Researcher: The target is eS10A, a protein of the small ribosomal subunit in Saccharomyces cerevisiae. Its site spans a sheet, a helix and neighbouring loops.

Target sequence: MLMPKEDRNKIHQYLFQEGVVVAKKDFNQAKHEEIDTKNLYVIKALQSLTSKGYVKTQFSWQYYYYTLTEEGVEYLREYLNLPEHIVPGTYIQERNPTQRPQRRY

Starting 90-residue minibinder: QSLRRFLREYRRGRVRAAFRFLPFSPPTLEEAESGDDRAFLREMSRFHRNMVELLSGLPPDSRAARRLIRFFLARNFFNMDAWRERKRRQ

Structure prediction before any mutation:
């Protein structure tokens, strides 16, 4: 697929950071809702990564749901030239792992 | 209430069990009154199964998993509202 390198990098970086992409199958939607690029570019880029085994795809009621696999994490780390200490969205813990410092009360 | 139980089971790594506690679980296919009802309920079951598969491949409580759960719940509520509206018109 011939898309601008800048747009491809935006999509790959977002996928690495969040670990999940959701895109509406809507050919009239010019821009993706969360990534600053064309919705079609997002769908096509993620389709390519899926065929290579780097992404899992499910489709339901006009939405594509993409999740990054462990193999995909390492592929994107190399693609984006990121050091090993940079944590992808599939490994970032979203619970608060430390207790609040306490306080009076 | 059902959402609280869903999240508890999910955090324990029991993704399939957690889905039992989703609010607005659709009726079974045996409760369908028409072929259109059966088609809708079949699609809802497929949607739930697809989401279990995706979530099972993600670490629990990860950013990716929580984000996927938020998208799924929003779509689940939307689809259940559509089901209720369609049943009201019958």
């Amino acid at each position: 697929m011939l898309m601008p390198k800048e747009d491809r990098n935006k999509i790959h970086q977002y996928l690495f950071q969040e670990g999940v992409v959701v895109a509406k199958k809507d050919f009239n939607q010019a821009k993706h809702e969360e990534i600053d690029t064309k919705n079609l570019y997002v769908i096509k880029a993620l389709q390519s990564l899926t065929s290579k085994g780097y992404v899992k795809t499910q489709f339901s009621w006009q939405y594509y749901y993409y999740t990054l696999t462990e193999e995909g994490v390492e592929y994107l780390r190399e693609y984006l030239n990121l050091p090993e200490h940079i944590v992808p969205g599939t490994y970032i813990q979203e619970r608060n792992p430390t207790q609040r410092p306490q306080r009076r009360y | 209430q059902s959402l609280r139980r869903f999240l508890r089971e999910y955090r324990r790594g029991r993704v399939r069990a957690a889905f039992r506690f989703l609010p607005f679980s659709p009726p079974t296919l045996e409760e369908a009154e028409s072929g259109d009802d059966r088609a809708f309920l079949r699609e809802m079951s497929r949607f739930h199964r697809n989401m279990v598969e995706l979530l099972s491949g993600l670490p629990p409580d990860s950013r990716a998993a929580r984000r996927l759960i938020r998208f799924f719940l929003a779509r689940n509520f939307f689809n259940m509202d559509a089901w209720r509206e369609r049943k009201r018109r019958q």

Modeller: The binder engages mainly through helices 3 and 4 and their connecting loop. All structures and outcomes here are computed, not measured. Each round builds on the baseline, the best design so far, and only improvements carry forward.

Researcher: In helix 4, binder F71 rests on target V22. Can F71N be regarded as beneficial?

Modeller: No, the prediction is probably detrimental. The pose changes and N71 has no steady contact. A polar amide may suit that nonpolar spot poorly.

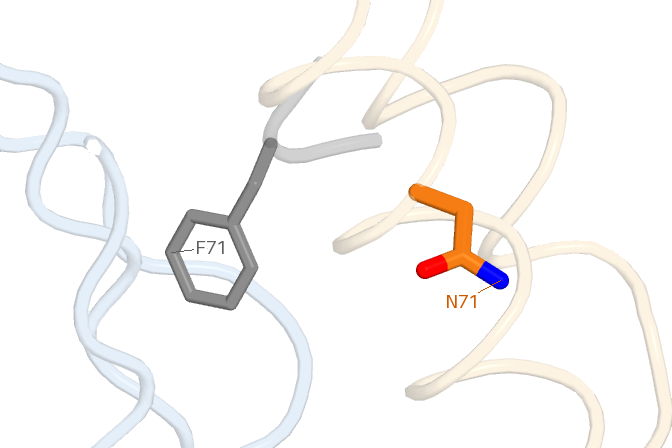
F71N, old side chain gray and new orange, with the old binder overlaid on the new pose and no target residue (otherwise blue) within range. Only one of the repeated predictions is pictured each time, with dashes for its possible hydrogen bonds; some don't hold up in repeat predictions, and the text doesn't count them.

Researcher: Binder R63, in helix 4, salt-bridges target E18 and hydrogen-bonds the Q17 and G89 backbones. Is binding better with R63Y?

Modeller: Yes, it is predicted to be better, making this the baseline. Tyrosine hydrogen-bonds target E18 and packs against E18, G89 and I92, while its backbone bond moves to I92. The ring may fit this loop well.

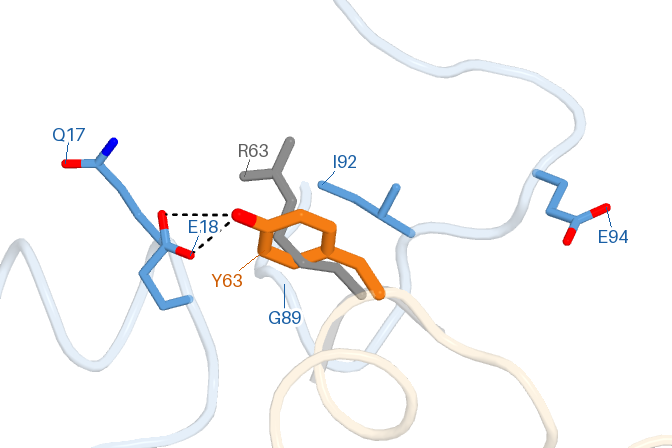
R63Y beside target Q17, E18, G89 and I92.

Researcher: Neighbouring binder A64 sits against target G19 and T90, backbone-bonded to G89. Does A64L make a weaker or stronger partner?

Modeller: Far weaker, the prediction suggests, with no reliable pose. Leucine probably overfills a tight space.

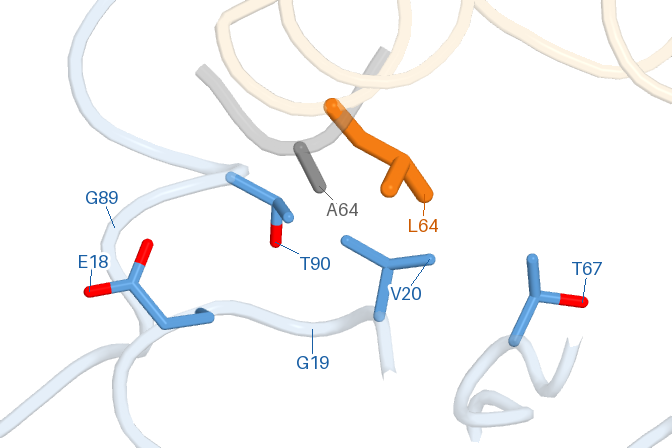
A64L beside target G19, V20, G89 and T90.

Researcher: In helix 3, binder N50 hydrogen-bonds target Q58, F59 and S60, and binder L54 covers target K56, Q58, Y65 and T67. What's the verdict on N50T/L54S/Y63R, which also removes the new tyrosine?

Modeller: Unfavorable: much weaker predicted binding. T50 packs without those hydrogen bonds, S54 only grazes the sheet, and R63 regains its salt bridge. A loosened grip on the sheet is plausible, though no swap is isolated.

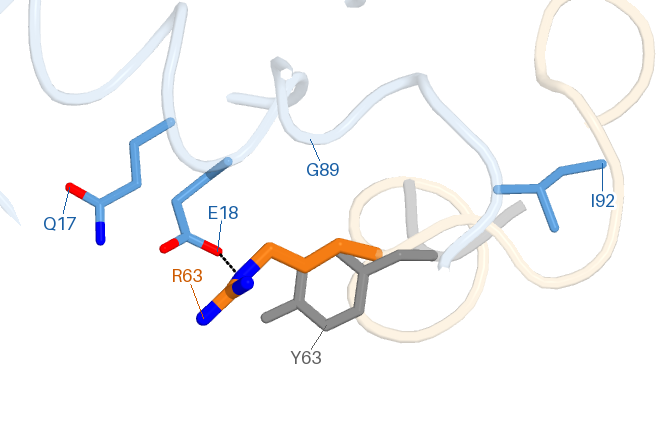
Y63R beside target Q17, E18, G89 and I92.

Researcher: Binder F47 lies on target S60, W61 and Y65, and binder loop residue P59 on target T90. Is F47H/P59A beneficial?

Modeller: No, it is predicted to be highly detrimental, leaving placement uncertain. Lost hydrophobic packing or a floppier loop could be responsible.

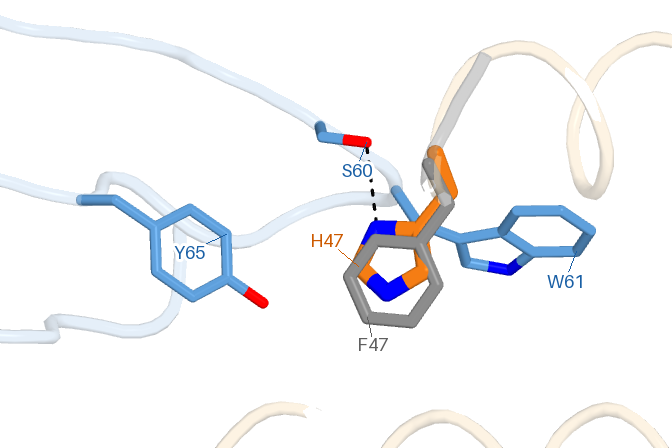
F47H near target S60, W61 and Y65, with the old binder overlaid on the new pose.

Researcher: Binder Y63 contacts target E18, G89 and I92, while binder F77, in helix 4, has no steady partner. Is binding better with Y63R/F77R?

Modeller: No, it is modelled as far worse, without a dependable pose. Losing the tyrosine may contribute, but the contacts don't explain so large a drop.

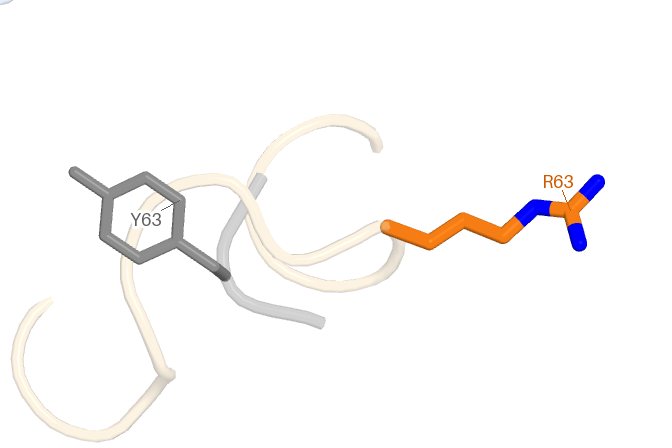
Y63R, with the old binder overlaid and no target residue within range.

Researcher: Y63R/A64R/F71Y changes that tyrosine, the alanine against target G19 and T90, and the phenylalanine on target V20 and V22. Weaker or stronger?

Modeller: Much weaker in the prediction, with no trustworthy arrangement. Crowding at binder position 64 is a likely contributor.

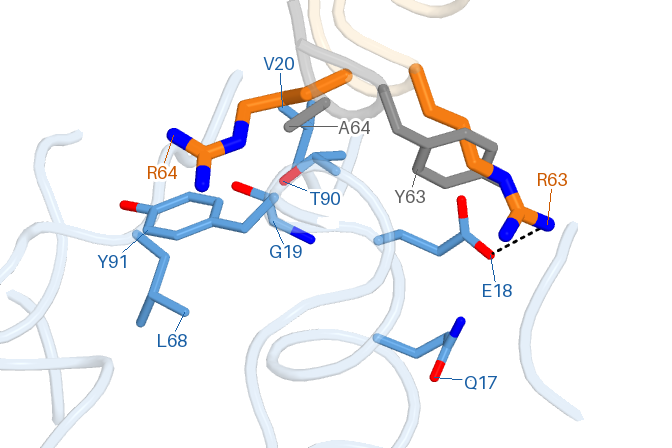
Y63R/A64R near target E18, G19, V20 and T90.

Researcher: Binder E53, in helix 3, hydrogen-bonds target Q58, and binder N79, in helix 4, touches target W61. What's the verdict on E53D/Y63R/N79L, again replacing the tyrosine?

Modeller: Favorable: slightly stronger predicted binding, so all three carry forward. D53 keeps target Q58 and adds a salt bridge and backbone hydrogen bond to K56. Binder R63 bonds target Q17's backbone, and binder L79 meets target W61. The charge pair and greasier packing may outweigh losing tyrosine.

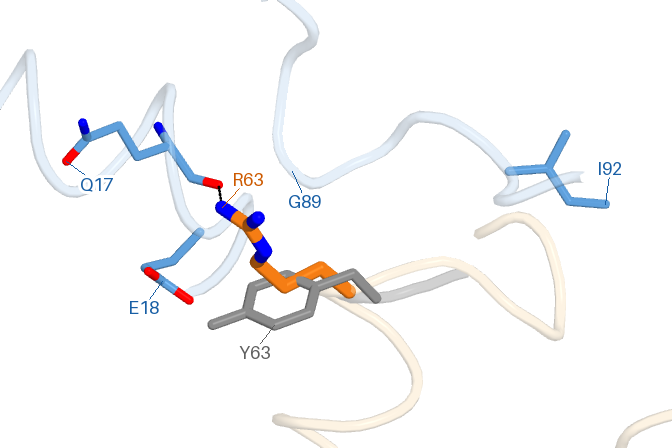
Y63R among target Q17, E18, G89 and I92.

Researcher: Binder loop residue D61 brushes target I92 and Q93, and binder F77 still lacks a partner. Can D61G/F77R be considered beneficial?

Modeller: Yes, slightly, as computed, and both join the baseline. G61 forms a backbone hydrogen bond with target E94, perhaps allowed by glycine's flexibility. Binder R77 makes no lasting contact, and its share is unknown.

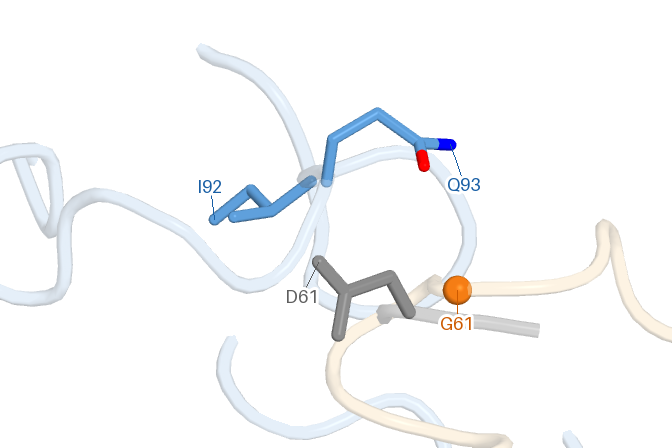
D61G beside target I92 and Q93.

Researcher: Binder D53 holds target K56 and Q58. In helix 4, binder R75 bonds target W61's backbone and touches target Y63, while binder W83 has no steady contact. Is binding better with D53E/R75I/W83F?

Modeller: No, it is predicted to be far worse, with no settled pose. Isoleucine cannot make arginine's side-chain hydrogen bond, and the longer acid may fit less well.

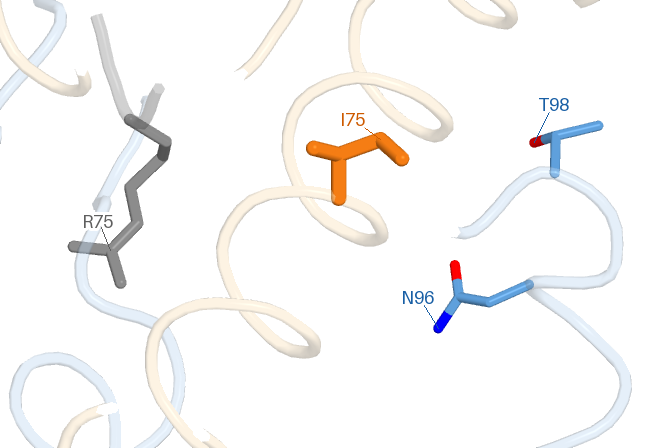
R75I near target N96 and T98, with the old binder overlaid.

Researcher: Binder F47 and L79 both touch target W61, the phenylalanine also reaching S60 and Y65. Is F47H/L79M weaker or stronger?

Modeller: Weaker, it appears from the prediction. Both keep their neighbours and H47 hydrogen-bonds target S60, but binder N50 loses its bond to target Q58, and binder M51 leaves target Y65. Histidine may be too polar here, though methionine could contribute.

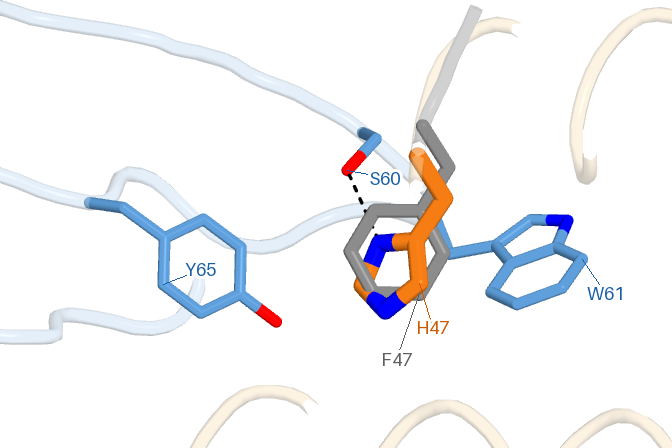
F47H beside target S60, W61 and Y65.

Researcher: R63E/L68A/R75I replaces helix 4 residues that touch target E18, V20 and W61, respectively. What's the verdict?

Modeller: Unfavorable: far weaker computed binding and no convincing pose. Glutamate probably repels target E18, while the other swaps may cost packing and a hydrogen bond.

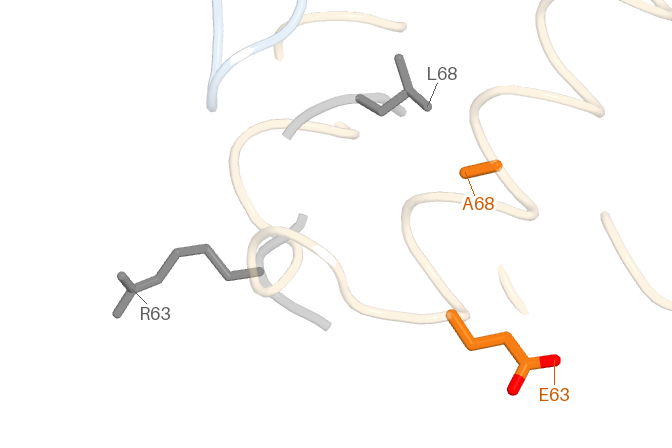
R63E/L68A, with the old binder overlaid and no target residue nearby.

Researcher: Binder M51 touches target Y65, binder P60 grazes target Q93, and binder R67 salt-bridges target E18 and touches V20. Is M51Y/P60L/R67Y beneficial?

Modeller: No, it is modelled as severely detrimental, with placement unresolved. Added bulk and a lost positive charge are both possible causes.

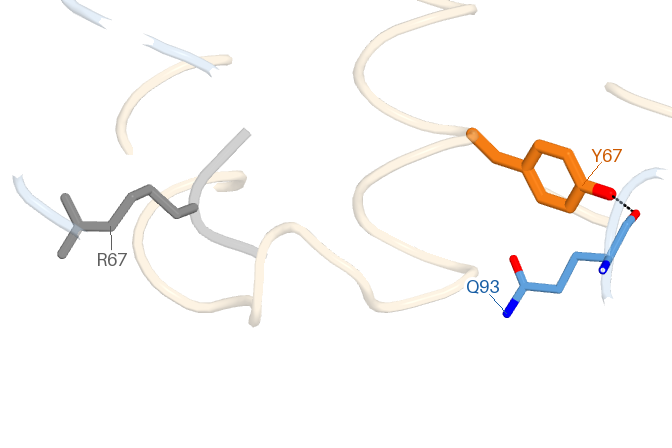
R67Y near target Q93, with the old binder overlaid.

Researcher: In helix 3, binder F40 and F47 lean on target W61, and binder N50 bonds target Q58, F59 and S60. Is binding better with F40L/F47W/N50S?

Modeller: No, far worse by prediction. L40 keeps target W61, but binder W47 leaves it and hydrogen-bonds target Y65. Binder S50 scarcely reaches the sheet, and D53 loses its bonds. Serine may be too short and tryptophan too large.

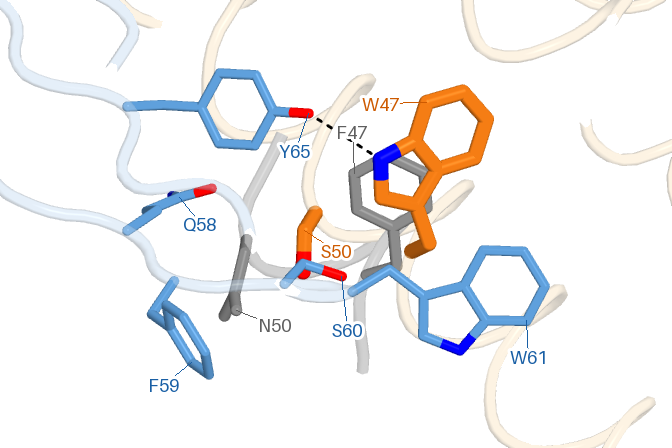
F47W/N50S beside target Q58, S60, W61 and Y65.

Researcher: M51A/P59D/A64E changes the methionine on target Y65, the proline skimming target T90, Y91 and Q93, and the alanine against target G19, V20 and T90. Weaker or stronger?

Modeller: Far weaker as modelled, with no credible pose. Forcing a charge into the alanine's tight space could explain it, though the other swaps may matter.

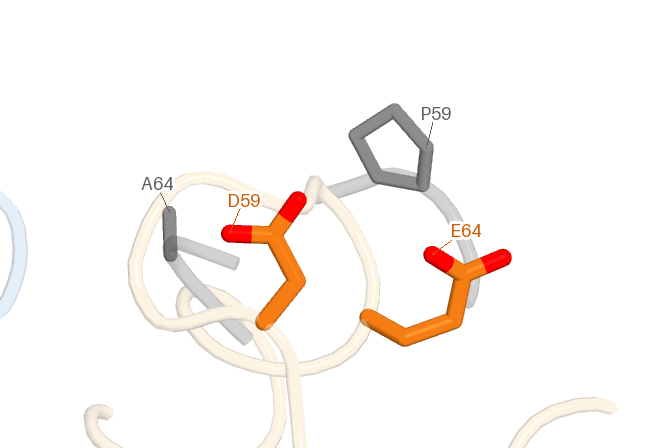
P59D/A64E, with the old binder overlaid and no target residue within range.

Researcher: Binder F71 now touches target V22, Y63 and Y65. What's the verdict on F71A?

Modeller: Indifferent: no real predicted change, so the baseline stays. A71 just brushes target V22. The ring seems dispensable here, so asparagine's earlier result may reflect polarity or poorer helix formation.

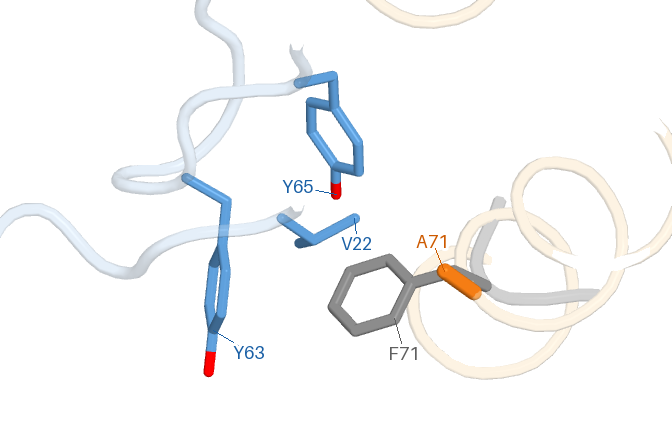
F71A beside target V22, Y63 and Y65.

Researcher: Binder loop residue S62 lies against target T90. Can S62W be regarded as beneficial?

Modeller: No, it is predicted to be strongly detrimental, with no reliable placement. The two loops probably leave too little room for tryptophan.

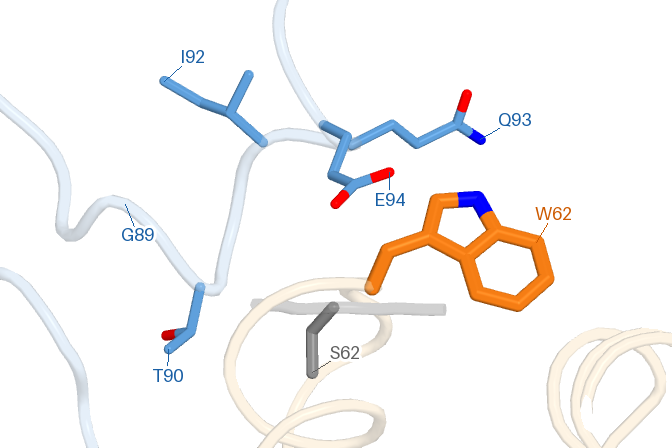
S62W beside target G89, T90, I92, Q93 and E94.

Researcher: Binder D53 pairs with target K56 and hydrogen-bonds Q58. Is binding better with D53L?

Modeller: No, it is computed to be far worse. The pose shifts and L53 has no steady contact. This lone swap suggests that the acid's polar bonds help anchor helix 3.

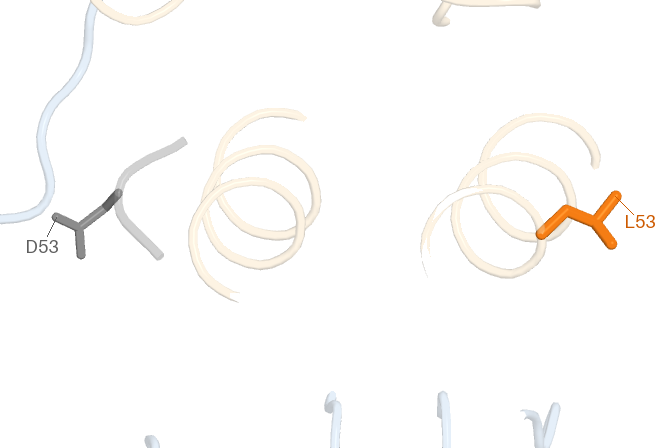
D53L, with the old binder overlaid and no target residue nearby.

Researcher: Which design is best overall?

Modeller: The one carrying E53D/D61G/F77R/N79L, predicted to bind far better than the start, with a confidently modelled interface.

Final sequence: QSLRRFLREYRRGRVRAAFRFLPFSPPTLEEAESGDDRAFLREMSRFHRNMVDLLSGLPPGSRAARRLIRFFLARNRFLMDAWRERKRRQ

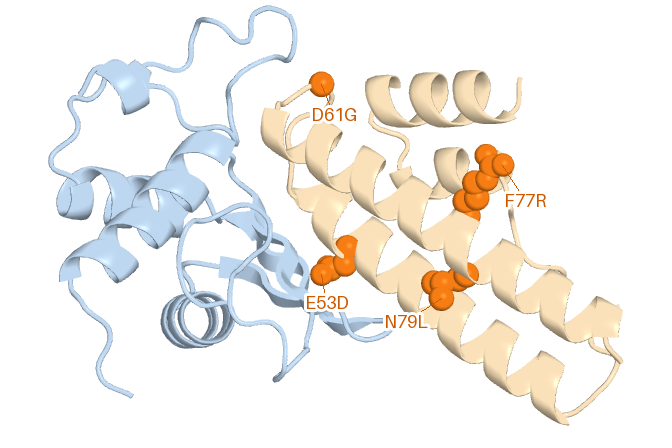
The final complex, target pale blue and binder pale orange, with side chains that differ from the start as orange spheres.

Researcher: What does this target want from a binder?

Modeller: The predictions favor hydrophobic binder residues F40, M44, F47, M51 and L79 around target W61 and Y65. Along the sheet, they favor binder L54 for packing, with N50 and D53 supplying polar bonds to target K56, Q58 and S60. Facing target E18, binder position 63 takes tyrosine or arginine, with tyrosine ahead in the only direct comparison. Small binder residues G61, S62 and A64 appear to let the backbones meet, while position 71 tolerates alanine.

They argue against bulk at binder position 62 or 64, leucine at 53 and probably asparagine at 71. Less certainly, because those swaps come in groups, they disfavor an acid at 63 and replacing F47, N50, L54 or R75.